Biochemist: The target is small ribosomal subunit protein bS6: MVKPRMYEAMVILPSSMEQEAVDALIERFRTLLENQGATVHEARIWDKRKFAYEIKHVSEGIYLLFRFEGMPAAAEELRRVLSITESILRFRIFRLEPEEVAALAHA

The starting minibinder is: MTEEQRADLAQILERVEKMSLPAAITTLRAFKMILIMSIDMLEELMRKGGEGVEEKIKAQINLIKFYMEVIRLLTEIVERKRREAAQ

Predicted structure:
């Protein structure tokens, strides 16, 4: 029998994306996860940070953080939708280790 | 490492020292992703080439080295926080 797991997803968007569009994506993915029965603990911008150095232009990404608890199917549906979302530069979904989950419970 | 990078590093370390263990781990994972993006950009520069590419490659390598140092130091902070949490 499969138990709910704690996940983190980090999603990288182009820094040129308008704030309204960024906010819409955050809400879209939060709602997607909730529709899969997950509990979303965090869904927010983590930071805005360059990944390339150019003399005239700075290449930056907007880094979104989602922390959610749910069945593996929720993470797989998020992965599927992220994979076909054209505006995303890169993403990763991590299943949190027991030590990290325990630390969150005590925070 | 540039003077700007040194100031950025000092600020990163100060903020992470004050974080909870989970927040510090999330931050470390985030910088590892940023490093991956930076390496991907270096590979693209080397593949395409072009005028002025040597200067761009040097700058990109310096950025990659910066993120490698951030990750090294954040790993040490995370490990210390793990030991403190186990006490």

Structural biologist: Every structure and every effect on binding here comes from computation rather than experiment.

Biochemist: What happens in the first step, P22M with F31W?

Structural biologist: The pair ranks about level with the start, which remains the working design. Binder Met22 keeps proline's contact with target Leu104 and trades Ala103 for Leu96 and Glu100. As the binder shifts, its ring at 31 leaves target Trp46 and Arg49 for Phe51, Ala52 and Val58.

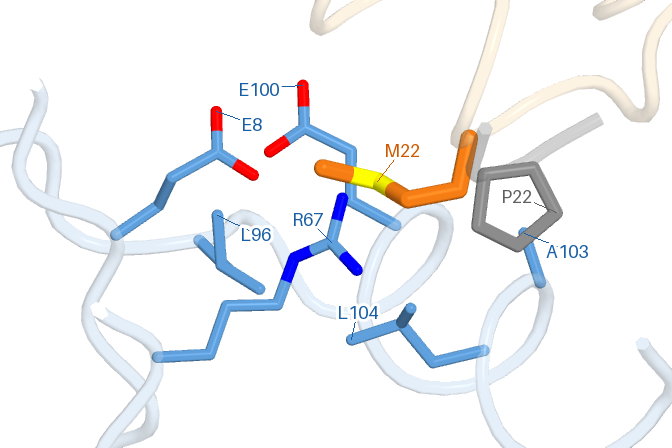
P22M near target Leu96, Glu100, Ala103 and Leu104, with the old side chain gray, the new one orange and target residues blue. The close-ups each come from a single predicted structure, whose polar contacts are dashed; the discussion ignores those that don't recur across predictions.

Biochemist: What about F31Y with R82M?

Structural biologist: Together they underperform in silico. Binder Tyr31 meets target Ile55 instead of Trp46 and Arg49, and neutral Met82 gives up arginine's salt bridge to target Glu99. Either replacement could be responsible.

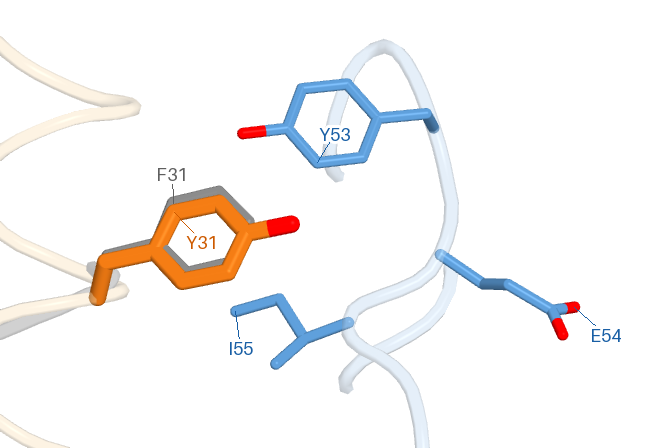
F31Y near target Tyr53, Glu54 and Ile55, with the old binder overlaid on the new pose.

Biochemist: And A59Y, in helix 3?

Structural biologist: The ranking hardly moves. Alanine and tyrosine both rest against target Tyr53, so the larger side chain finds no new partner.

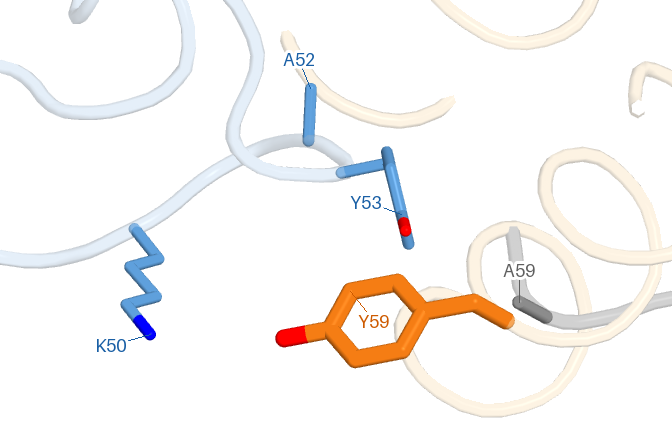
A59Y beside target Lys50, Ala52 and Tyr53.

Biochemist: How does T27N fare, in helix 2?

Structural biologist: It brings no clear predicted change. Asparagine lies against target Trp46 as threonine does, one small polar residue standing in for another.

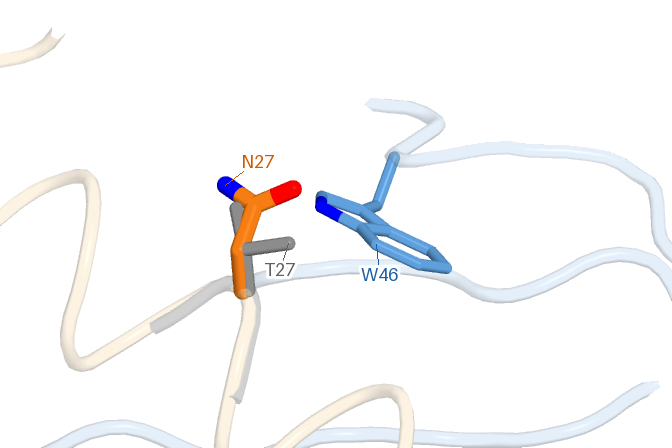
T27N beside target Trp46.

Biochemist: What does S38F do?

Structural biologist: By the model, binding is about as likely as before. Binder Ser38 hydrogen-bonds to the backbone of target Phe51, whereas phenylalanine only grazes target His57. The binder moves and gains contacts with target Ile55, which may offset its losses.

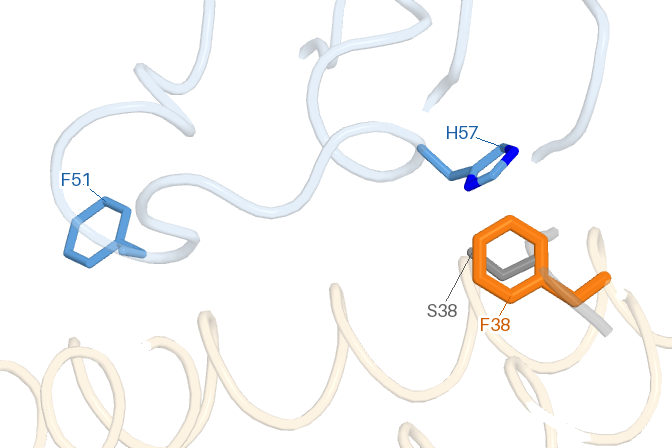
S38F with target Phe51 and His57.

Biochemist: And Q60I with L63F, in helix 3?

Structural biologist: That is a large predicted gain, and both enter the working design. Binder Ile60 gives up glutamine's hydrogen bonds to the backbone of target Phe51 and Tyr53 but stays against Ala52. Binder Phe63 keeps leucine's contacts with target Phe51 and Ala52, losing Tyr53. Nonpolar bulk plausibly suits this loop. The binder also resettles, its Glu4 pairing with target Lys50 and its Leu21 reaching target Ala107. This step alone cannot divide the credit.

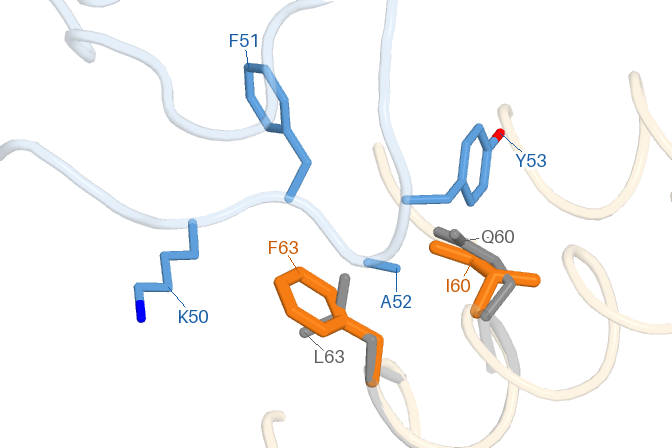
Q60I and L63F near target Lys50 through Tyr53, with the old binder overlaid on the new pose.

Biochemist: What does T27Q do on that background?

Structural biologist: It ranks far lower. Binder Thr27 now only brushes target Trp46, and glutamine merely skims Trp46 and Arg49. The binder shifts, losing salt bridges to target Lys50 and Arg49, perhaps because the longer side chain fits poorly.

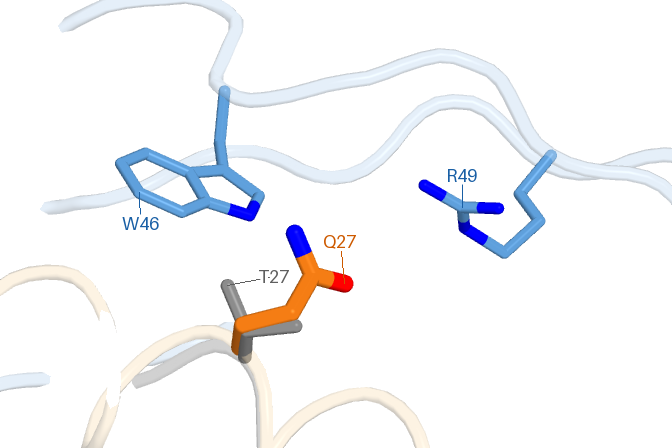
T27Q near target Trp46 and Arg49, with the old binder overlaid on the new pose.

Biochemist: And I12T, in helix 1?

Structural biologist: The modelled interface deteriorates sharply. Binder Ile12 has only a glancing contact with target Arg49, and threonine has no lasting partner. The binder moves and loses its links to target Lys50 and Ala107, though the small local change hardly explains why.

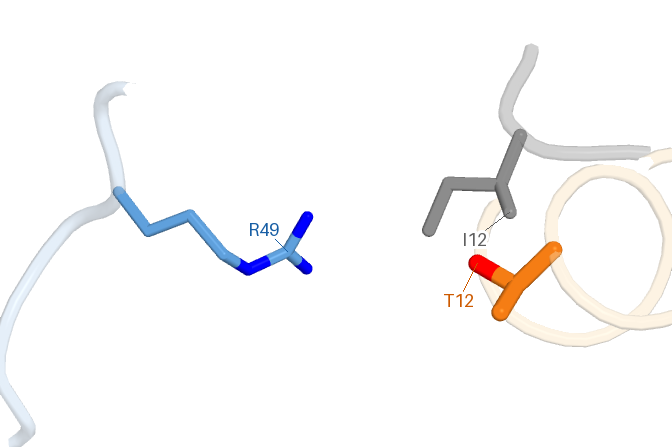
I12T with target Arg49.

Biochemist: How about R29K with Y67T?

Structural biologist: The predicted loss is large. Binder Lys29 preserves arginine's salt bridges to target Glu8 and Glu100, while touching Phe94 instead of Leu96. The short Thr67 loses tyrosine's hydrogen bond and packing with target Arg49. The binder docks differently, and neither replacement can be blamed alone.

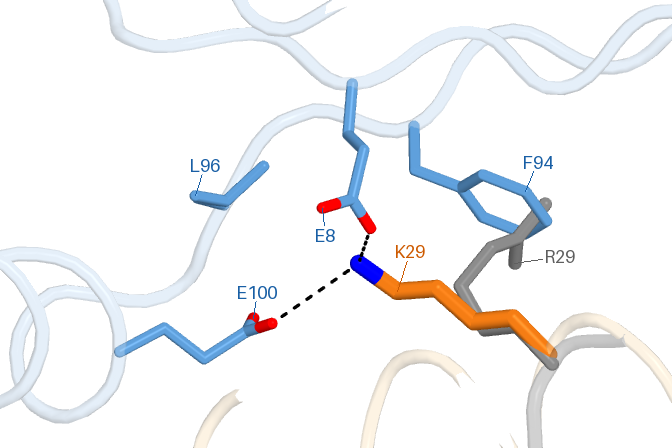
R29K near target Glu8, Phe94, Leu96 and Glu100, with the old binder overlaid on the new pose.

Biochemist: What comes of M41W with A59M?

Structural biologist: The model makes this design less likely to bind. Binder Met41 lies against target Tyr53 and Arg90, but tryptophan finds no consistent partner. Binder position 59 trades target Ala52 for a light touch on Ile55. Extra bulk at either site might explain the binder's different placement.

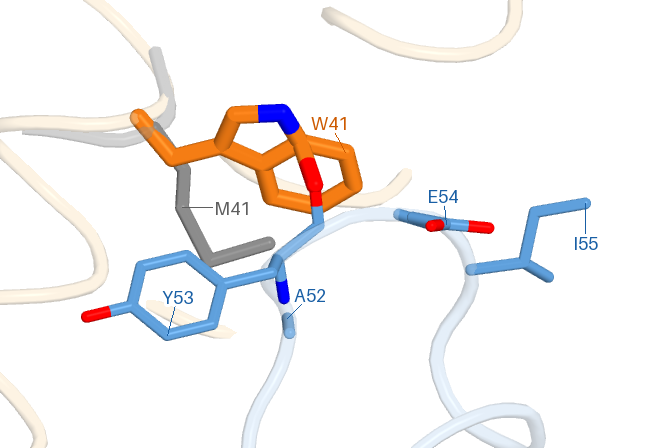
M41W near target Ala52 through Ile55, with the old binder overlaid on the new pose.

Biochemist: And K56M with F66E?

Structural biologist: They rank lower. Binder Met56 retains lysine's contact with target Tyr53, while Glu66 loses phenylalanine's faint contact with target Arg49 and forms no salt bridge in return. Links to target Lys50 and Ala107 disappear as the binder shifts, and either replacement could be the cause.

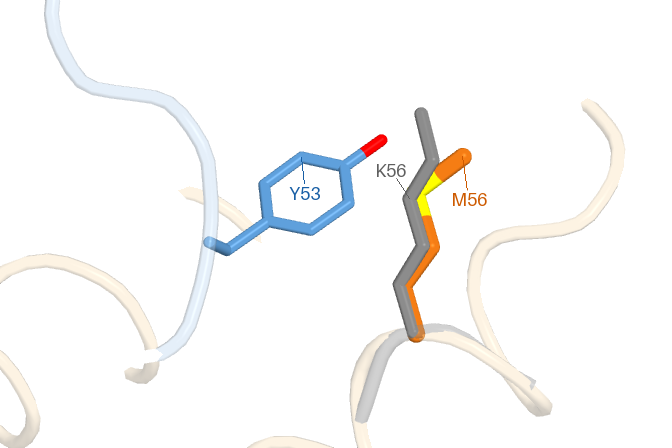
K56M near target Tyr53, with the old binder overlaid on the new pose.

Biochemist: What about T27D?

Structural biologist: It outperforms the working design in silico and is carried forward. Where threonine only brushes target Trp46, aspartate sits against it and forms a hydrogen bond. Binder Thr26 also gains a hydrogen bond to target Arg67. Since asparagine changes little on the earlier background and glutamine ranks far lower, short reach and negative charge may matter together.

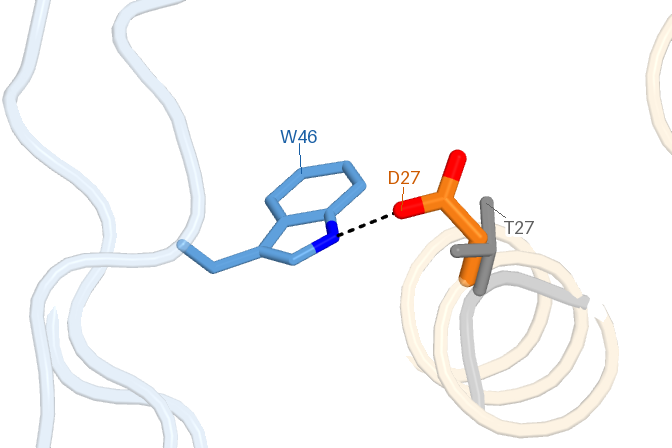
T27D beside target Trp46.

Biochemist: What if F63L restores the original leucine?

Structural biologist: A large predicted loss follows. The binder takes up a different arrangement, with its Leu63 on target Val58 rather than Phe51 and Ala52. This isolates a contribution from binder Phe63, whose broad ring probably helps seat helix 3 on the loop.

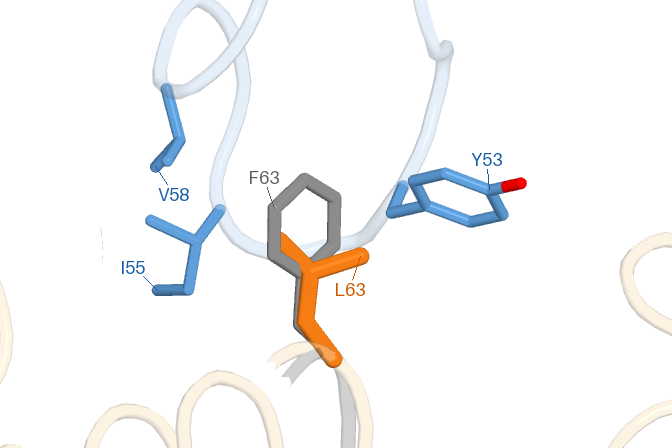
F63L near target Tyr53, Ile55 and Val58, with the old binder overlaid on the new pose.

Biochemist: And if I60Q restores the glutamine?

Structural biologist: The design ranks lower, though the drop is smaller. Binder Ile60 nestles against target Ala52 and Tyr53, which glutamine scarcely reaches. So isoleucine contributes too, presumably through nonpolar packing.

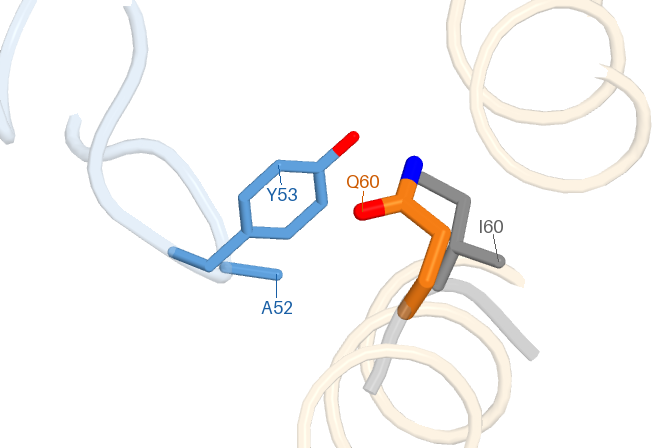
I60Q beside target Ala52 and Tyr53.

Biochemist: How does I36V compare?

Structural biologist: It roughly ties in silico, and the working design keeps isoleucine. The smaller valine loses contact with target Arg92 but holds on to Phe94, which apparently suffices.

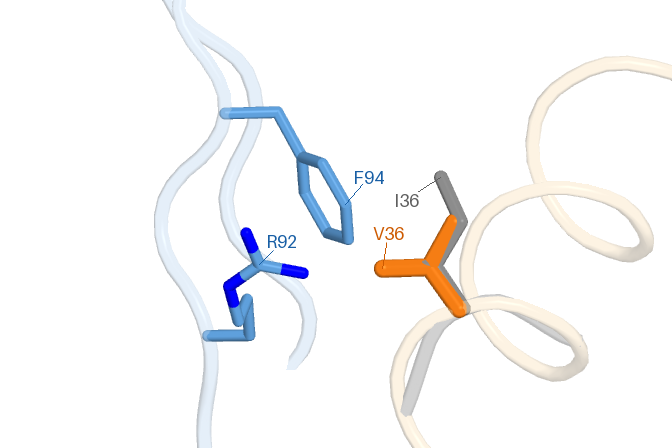
I36V beside target Arg92 and Phe94.

Biochemist: And F31D with I60E?

Structural biologist: By the model, binding becomes much less likely. Binder Asp31 forms a salt bridge with target Arg49 but sacrifices the ring's packing against Trp46 and Arg49. Binder Glu60 loses target Tyr53 and only grazes Ala52, and helix 1 loses its salt bridges. Charge may suit these sites less than nonpolar surface does, although the two effects cannot be separated.

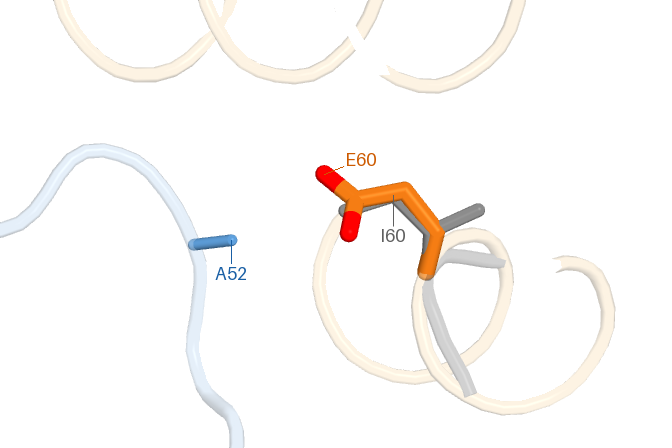
I60E near target Ala52, with the old binder overlaid on the new pose.

Biochemist: Which design ranks highest overall?

Structural biologist: The one carrying T27D, Q60I and L63F ranks far above the start, with a confidently predicted interface. Its sequence is: MTEEQRADLAQILERVEKMSLPAAITDLRAFKMILIMSIDMLEELMRKGGEGVEEKIKAIINFIKFYMEVIRLLTEIVERKRREAAQ

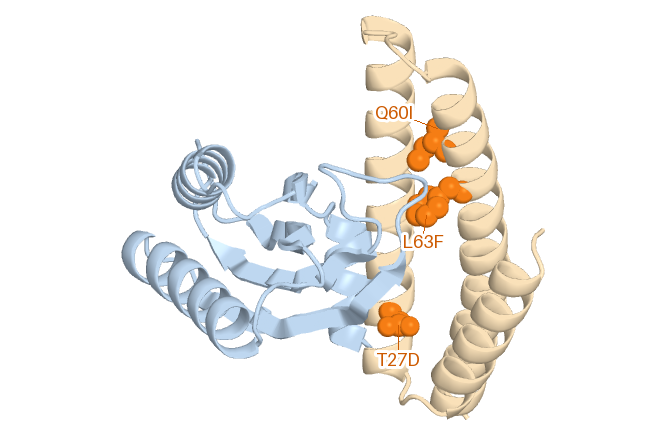
The final complex, with the target pale blue, the binder pale orange and the side chains from T27D, Q60I and L63F as orange spheres.

Biochemist: So what does this target want from a binder?

Structural biologist: The predictions favor an aromatic ring at binder position 63 and a branched nonpolar residue at 60, against the target loop from Phe51 to Tyr53. They also favor a short acidic residue at 27, hydrogen-bonded to target Trp46. Single replacements support all three.

Other preferences are inferred from the modelled contacts. Binder Phe31, Met33, Ile34 and Met37 lay nonpolar surface over the target's strands, including Met10, Ile12 and Trp46, while binder Met41 reaches the loop. Around them, binder Glu4, Asp8, Asp40 and Glu44 pair with target Lys50, Arg49, Arg92 and Arg90, respectively. Binder Arg29 meets target Glu8 and Glu100, and binder Tyr67 hydrogen-bonds to target Arg49.

The predictions argue against glutamine at binder position 27 or 60, threonine at 12 and leucine at 63. Less certainly, since they come paired, they disfavor acids at 31 and 60, extra bulk at 41 and 59, and shorter side chains at 29 and 67. Even lightly engaged residues deserve care, because replacing one can move the whole modelled binder.